The target is a HotDog ACOT-type domain-containing protein from Bacillota.

Target sequence: MERPIKLCRQTRAIQTHRILPSHCNMHQTLFGGRLMEFIDNCASISVSRHTRSLCVTASMDSLNFIRPLQLSDSTCVETYVSGVGTTSVEVFVKVIGERLETGERYLAATAFLTFVTVPKNGQKVIAPGIKAESPEEILVTSGYEERRQRRLAAKEADQRFNQEINIHQPWLTEE

Starting minibinder sequence: MDINDPDVQRRAARYIAKLGREEYADDEDPDFNFQFKFTQGDVIWFLRDNDPEDVQAGIDALD

Here is the predicted structure of the unmutated complex.
Amino acid sequence: MERPIKLCRQTRAIQTHRILPSHCNMHQTLFGGRLMEFIDNCASISVSRHTRSLCVTASMDSLNFIRPLQLSDSTCVETYVSGVGTTSVEVFVKVIGERLETGERYLAATAFLTFVTVPKNGQKVIAPGIKAESPEEILVTSGYEERRQRRLAAKEADQRFNQEINIHQPWLTEE
Amino acid sequence: MDINDPDVQRRAARYIAKLGREEYADDEDPDFNFQFKFTQGDVIWFLRDNDPEDVQAGIDALD
Repeated sequence: MERPIKLCRQTRAIQTHRILPSHCNMHQTLFGGRLMEFIDNCASISVSRHTRSLCVTASMDSLNFIRPLQLSDSTCVETYVSGVGTTSVEVFVKVIGERLETGERYLAATAFLTFVTVPKNGQKVIAPGIKAESPEEILVTSGYEERRQRRLAAKEADQRFNQEINIHQPWLTEE
Repeated sequence: MDINDPDVQRRAARYIAKLGREEYADDEDPDFNFQFKFTQGDVIWFLRDNDPEDVQAGIDALD
């Protein structure tokens, strides 16, 4: 049975948000944690469109904060599937800010998220393949294998580092 | 199995997390060091999309 292939544009999701005071820090810029929530929400739509199956977020890779999103700006979060393993799906995210007064647009952030399909009735759900069309999609998808190899190459070093992290927090008693 | 029962949902969420971790472990990070949540909607999706007997068996194996 052949693995179905979808176009990046078929997985594309777009969400627009106005930057509100309740979402901003003291410097009137969007909280990074709130932005990560916007990113994950939009990316989850892309992965759902791609797989039509339940997926969970496994990692957020290569998050790159380029410019802060200001109070009174709007932001457009745009996502599409950028690469696939067998049951894993990578999603590319771009975050565009817009100054509403002038219409000036700027790149605020980029990210890659990795999702995994959840088995259905004990059976693995194989993710469809992906095919790029636009020059940007071709650029982004062509980098998938290199990004995957970097992630894999870092795994042993991360494991050694994590083993050395002190997770004991002494409870301080003043009596 | 009552998919609207909060206790059923909580136990199912633990099982979903186990399944996702197992799928991720072969390629990425078996220690699950990057934590994203899945929603109540995702749990409901899982409960509707799988056989109740398989779900119950998976939940029981967590204990």

All structures and binding outcomes here are computed rather than measured.

What happens when E23V and N50W go in together? The binder's Glu23, in helix 1, hydrogen-bonds to target Thr87, rests against Pro119 and forms a salt bridge with Lys124. Its loop residue Asn50 hydrogen-bonds to the backbone of target Asn121.

Prediction: The pair is predicted to impair binding, and the variant cannot be placed reliably on the target. Either swap could be responsible. The starting design remains the template, the best design so far on which each new variant is built.

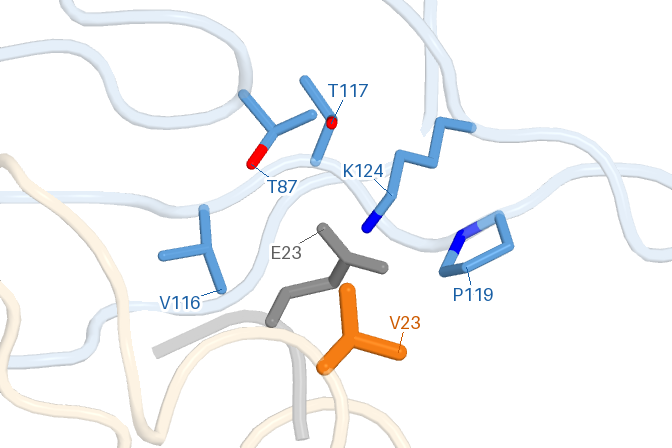
E23V laid onto the template's pose near target Thr87, Pro119 and Lys124, with the old side chain gray, the new one orange and target residues blue. In every panel, a dashed line is a polar contact in that particular model; the discussion ignores those that don't recur across predictions.

What does removing a charge with E28N do? The binder's Glu28, in helix 1, only grazes target Arg151.

Prediction: The swap is predicted to be neutral and is not kept. Asn28 brushes target Ser88, Arg148 and Leu152, so one marginal interaction seems to replace another.

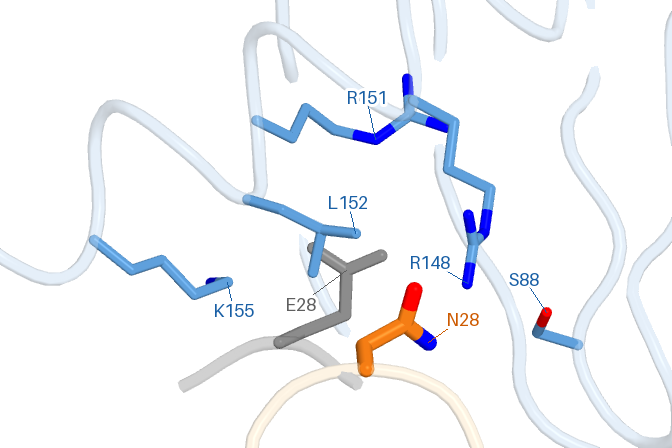
E28N beside target Ser88, Arg148, Arg151 and Leu152.

How do D26E and D49P fare as a pair? The binder's Asp26, in helix 1, has no consistent partner, while its Asp49, in helix 2, lies against target Lys120 in a salt bridge.

Prediction: This variant is predicted to bind worse and is dropped. Its placement is uncertain. Proline removes the charge and tends to disrupt helices, making D49P the likelier cause, though the swaps are not tested separately.

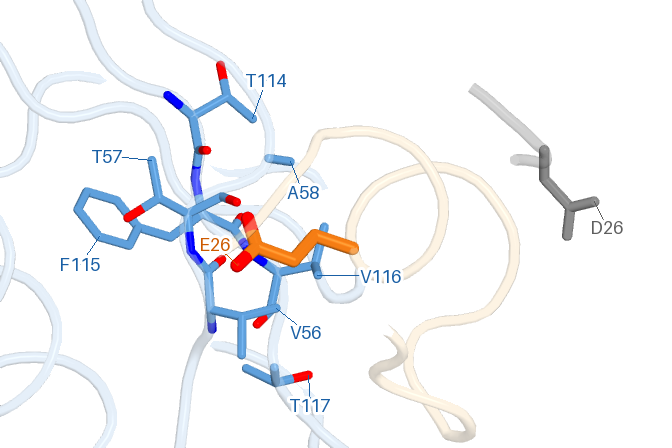
D26E laid onto the template's pose, with target Val56 to Ala58 and Thr114 to Thr117.

What comes of trading a ring for a branched side chain with F36I? Phe36 sits in the binder loop between helices 1 and 2, against target Thr57.

Prediction: The modelled interaction gets stronger, and F36I joins the template. Ile36 contacts target Val56 and Ala58, and the binder's Asp27 gains a backbone hydrogen bond to target Arg148. Alternate residues of a strand point the same way, so isoleucine probably fits the nonpolar face formed by that valine and alanine.

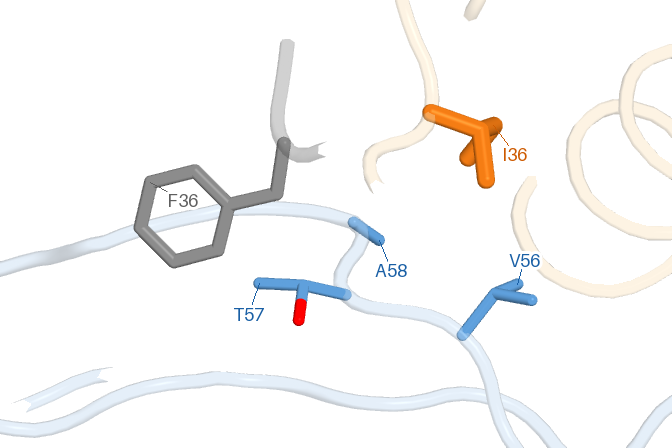
F36I by target Val56, Thr57 and Ala58, with the old binder laid onto the new pose.

How does the shorter polar side chain of E23T behave? The binder's Glu23 bonds to target Thr87 and Lys124 and lies against Val116 and Pro119.

Prediction: Binding is predicted to stay about the same, so the template keeps glutamate. Thr23 touches target Thr87 and Val116 without the hydrogen bond or salt bridge, and binder Asp27 loses contact with target Gly85. Those polar bonds may be worth little here, perhaps because water competes for them.

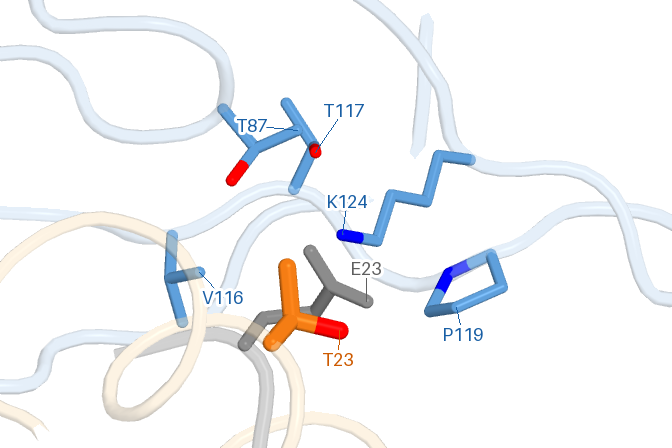
E23T among target Thr87, Val116, Pro119 and Lys124.

What if D49Y puts an aromatic ring on helix 2? The binder's Asp49 is the salt-bridge partner of target Lys120.

Prediction: The swap is predicted to be strongly deleterious and is discarded. No dependable bound structure emerges. Tyrosine is bulky and uncharged, so the lysine probably favors a compact acid, a reading that also fits the variant containing D49P.

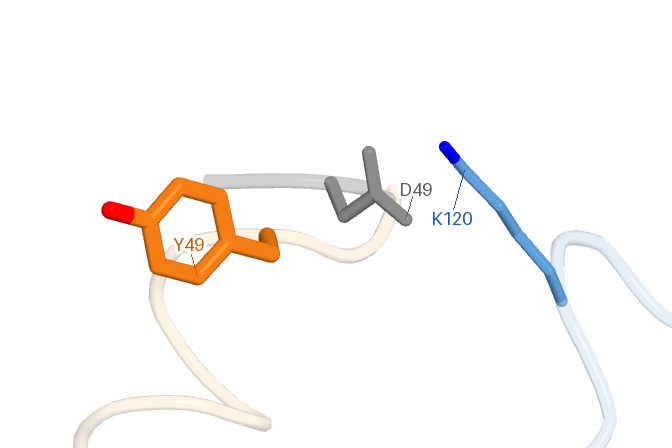
D49Y next to target Lys120.

Does charge matter in D42N, which keeps nearly the same shape? The binder's Asp42, in helix 2, leans on target Leu54.

Prediction: The modelled interaction gets weaker, and Asp42 stays. Asn42 still meets Leu54, but binder Asp27 loses hydrogen bonds to target Thr86 and Thr87, and binder Ile36 leaves target Ala58. New contacts from binder Glu23 to target Lys124 and binder Phe32 to Ala58 apparently do not compensate. The effect of the charge may be indirect.

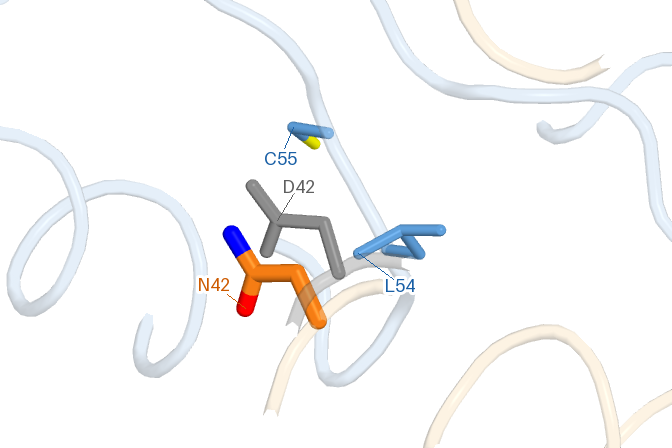
D42N alongside target Leu54 and Cys55.

What do F34V and D54M do at the fringes of the interface? The binder's loop residue Phe34 just reaches target Lys155, and its Asp54, in helix 3, skims target Asn121.

Prediction: Together they are predicted to improve binding, and both enter the template. Val34 has no consistent contact in this model, while Met54 settles against Asn121. Shedding a little-used ring or adding the methionine contact could help, but neither swap can be credited alone.

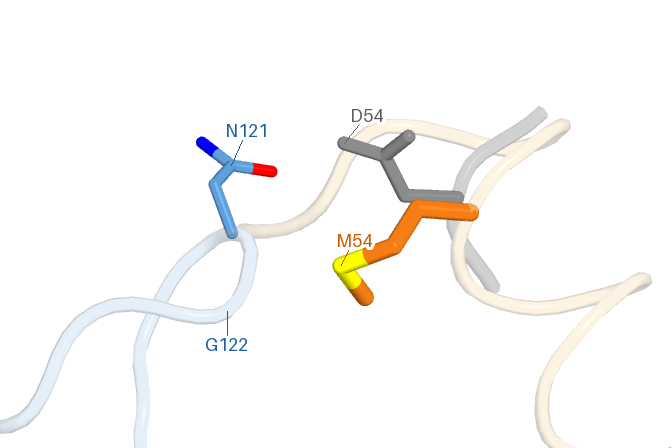
D54M near target Asn121 and Gly122.

What follows when D29G removes a side chain just after helix 1? The binder's Asp29 rests on target Leu152 and Lys155.

Prediction: On this template, the swap is predicted to impair binding and is not kept. Gly29 makes a backbone hydrogen bond to Lys155, and the binder shifts. Its Ile16 reaches target Val118 and its Tyr24 reaches target Thr87 and Lys124, while its Glu23 lets go of Thr87, Val116 and Lys124. The cost may come from this repositioning more than from the local change.

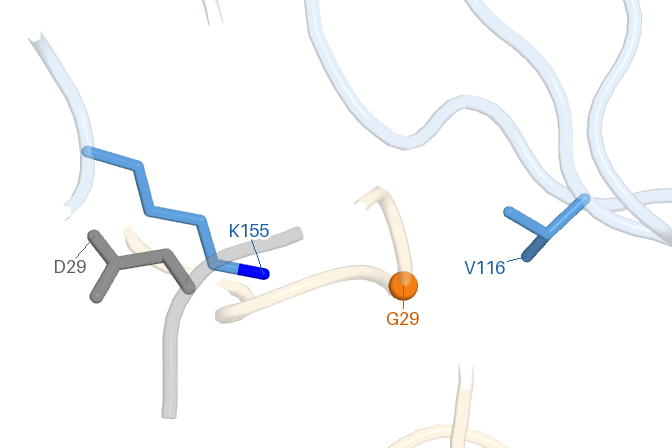
D29G with target Val116 and Lys155, the old binder laid onto the new pose.

How does K37Q affect a residue that binds through its main chain? The binder's loop residue Lys37 shares a backbone-to-backbone hydrogen bond with target Thr57.

Prediction: The variant is predicted to bind worse, so lysine stays. Gln37 makes the same hydrogen bond, and the contacts do not explain the difference.

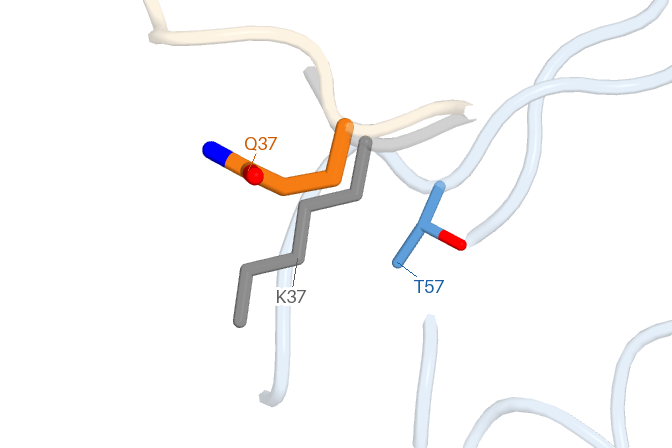
K37Q opposite target Thr57.

What is the effect of E23F, a large nonpolar side chain on helix 1? The binder's Glu23 still sits among target Thr87, Val116, Pro119 and Lys124.

Prediction: The modelled interaction gets much weaker, and the swap is dropped. Phe23 touches only Pro119, and the binder moves. Its Phe32 finds target Val116, but its Leu19, Tyr24 and Asp27 lose target Val118, Ala58 and Gly85, respectively. Since threonine gives up the same polar bonds at little predicted cost, the ring's bulk is the likelier problem.

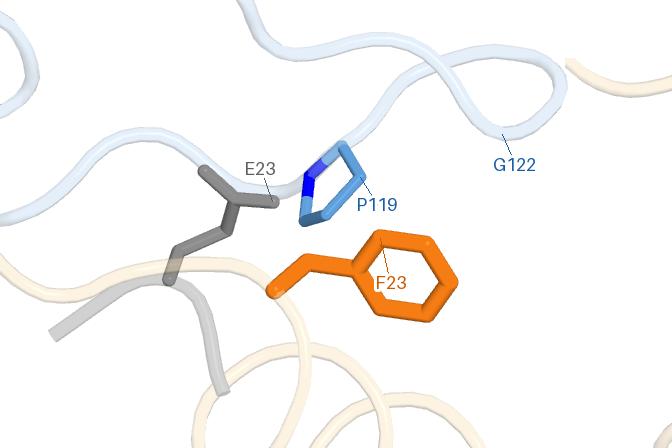
E23F near target Pro119 and Gly122, with the old binder laid onto the new pose.

What happens when D27H and D31S replace two acids? The binder's Asp27, in helix 1, nestles against target Gly85, Thr86 and Ser88. It hydrogen-bonds to the target backbone from Thr86 to Ser88, to the Thr86 and Ser88 side chains and, through its own backbone, to Arg148. Binder Asp31, in the loop, lightly touches target Lys155 and Gln159.

Prediction: This pair is predicted to bind far worse and is rejected. Neither new residue holds a stable contact. Binder Asp26 also loses a salt bridge to target Lys124, and binder Glu28 parts from target Ser88. Histidine probably cannot replace a small carboxylate among so many hydrogen-bond donors, although D31S may contribute.

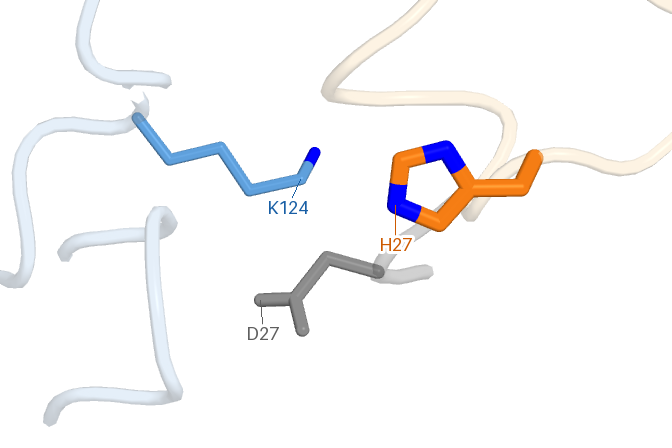
D27H and target Lys124, with the old binder laid onto the new pose.

Where do E23P and F46Y lead? The binder's Glu23 contacts target Thr87, Val116, Pro119 and Lys124, and its Phe46, in helix 2, lies against target Leu54 and Val118.

Prediction: The combination is predicted to be deleterious, leaving the template unchanged. Tyr46 keeps both partners, while Pro23 has none. The binder shifts, with its Tyr24 leaving target Ala58 for Thr87, Thr117 and Pro119, and its Leu19 and Asp26 losing target Val118 and Lys124. Proline may distort helix 1, but a cost from the added hydroxyl cannot be excluded.

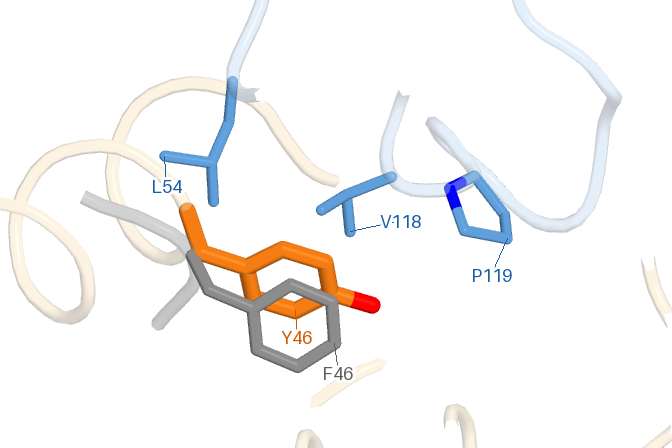
F46Y beside target Leu54, Val118 and Pro119.

What does turning a loop ring into an acid with F32E do? The binder's Phe32 makes only glancing contact with target Ala58.

Prediction: The swap is predicted to be beneficial and joins the template. Glu32 has no regular partner in this model, but binder Glu28 gains contact with target Thr114. A polar residue may suit this loosely engaged spot better, and its charge may complement the target's nearby basic helix.

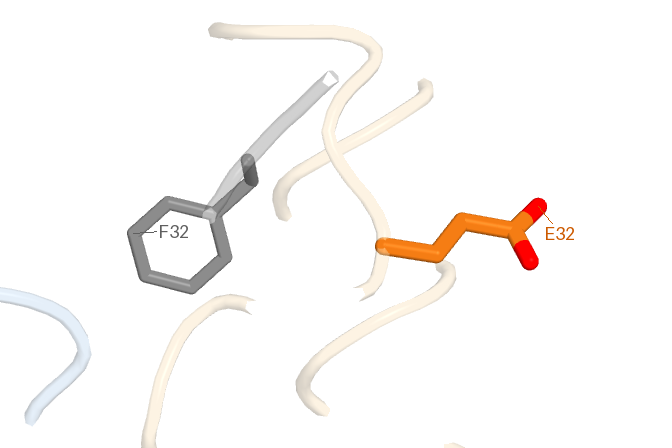
F32E with the old binder laid onto the new pose and no target residue close enough to draw.

How does a smaller hydrophobic residue compare in F46L? The binder's Phe46 spans target Leu54 and Val118.

Prediction: Leucine is predicted to impair binding, so Phe46 stays. Leu46 keeps the Leu54 contact but loses Val118, suggesting that it takes the reach of a ring to bridge them.

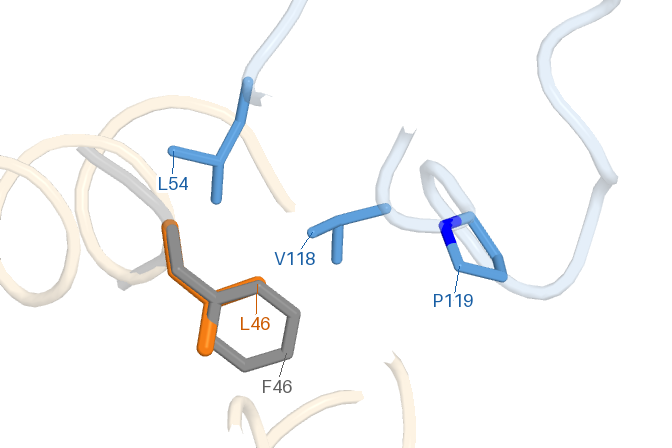
F46L with target Leu54, Val118 and Pro119.

What does D29G do on the current template? As before, the binder's Asp29 rests on target Leu152 and Lys155.

Prediction: This time the variant is predicted to bind better, and it becomes the template. Gly29 again makes a backbone hydrogen bond to Lys155, and now binder Glu28 does too, although binder Asp27 loses a hydrogen bond to target Thr86. The earlier shift does not recur. The two templates differ only by F32E, so glycine's flexibility seems to help or hurt depending on the surrounding loop.

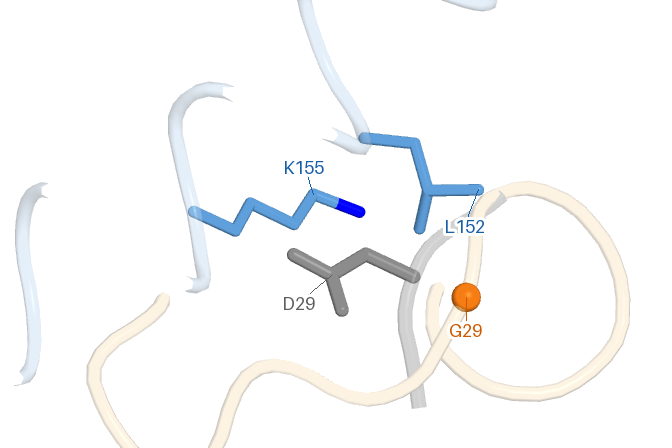
D29G beside target Leu152 and Lys155.

What if Y24V and D27Y move a tyrosine along helix 1? The binder's Tyr24 covers target Ala58, Thr114, Val116 and Lys155, hydrogen-bonding to the lysine. Its Asp27 engages target Gly85 to Ser88, plus Arg148.

Prediction: The modelled interaction gets far weaker, and neither swap is kept. Val24 touches only Val116. Tyr27 lies against target Ser88, Thr114 and Arg148 and hydrogen-bonds to Arg151, but the aspartate's network is gone. Binder Glu28 loses target Ser88 and Thr114, though it and binder Asp31 gain salt bridges to Lys155. Both swaps plausibly remove a close fit that the new contacts cannot replace.

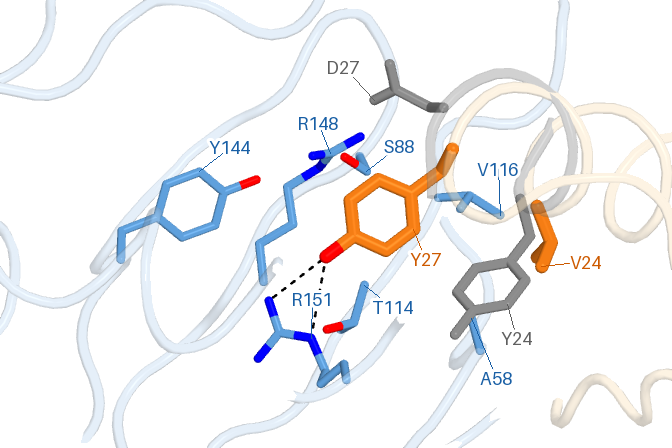
Y24V and D27Y among target Ala58, Ser88, Thr114, Val116, Arg148 and Arg151.

Does side-chain size matter for M54S? The binder's Met54, in helix 3, touches target Asn121.

Prediction: The swap is predicted to be neutral, and the template keeps methionine. Ser54 still meets Asn121, as binder Asp51 now does, and binder Leu19 gains target Pro119. A long hydrophobic side chain appears unnecessary here.

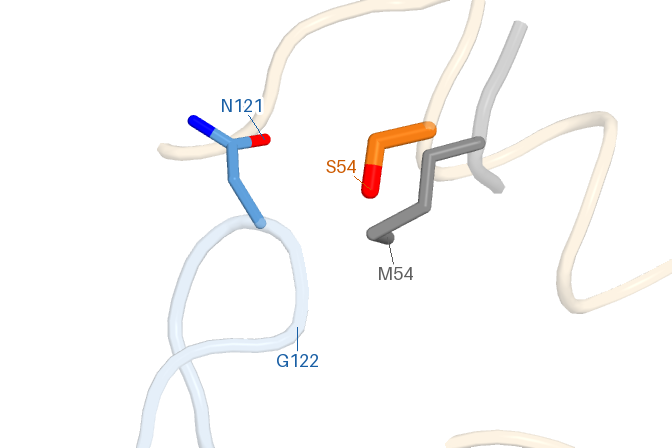
M54S next to target Asn121 and Gly122.

The best design overall carries D29G, F32E, V-for-F swap F34V, F36I and D54M. It is predicted to bind far better than the start, with a confidently modelled interface.

Final sequence: MDINDPDVQRRAARYIAKLGREEYADDEGPDENVQIKFTQGDVIWFLRDNDPEMVQAGIDALD

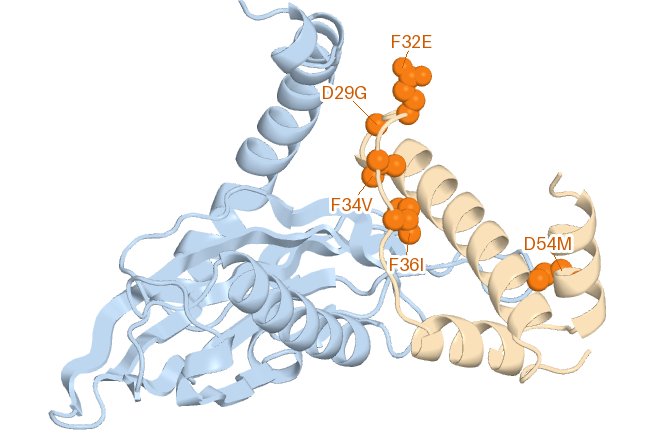
The final complex, with the target pale blue, the binder pale orange and the side chains that differ from the start as orange spheres.

On helix 1 of the binder, the predictions favor a small acid at position 27, hydrogen-bonded to target Thr86 through Ser88, and a tyrosine at 24 covering target Ala58, Thr114 and Val116. The evidence for both comes from contacts and paired swaps. Binder position 23 accepts glutamate or threonine. Binder Glu28, replaceable at the start, ends up in salt bridges with target Arg148 and Arg151.

In the following binder loop, they favor isoleucine at 36 against target Val56 and Ala58, and lysine over glutamine at 37. Glutamate is preferred to phenylalanine at 32, and with it in place glycine suits 29. In the final model, binder Glu32 hydrogen-bonds to target Gln159 and binder Val34 touches Ala58. On helix 2, they favor aspartate at 42, phenylalanine at 46 to span target Leu54 and Val118, and an acid at 49 facing target Lys120. Binder position 54 takes methionine or serine about equally well.

The predictions argue against bulky rings at binder positions 23, 27 and 49, smaller side chains at 24 and 46, losing the charge at 37 or 42, and probably proline in either contacting helix.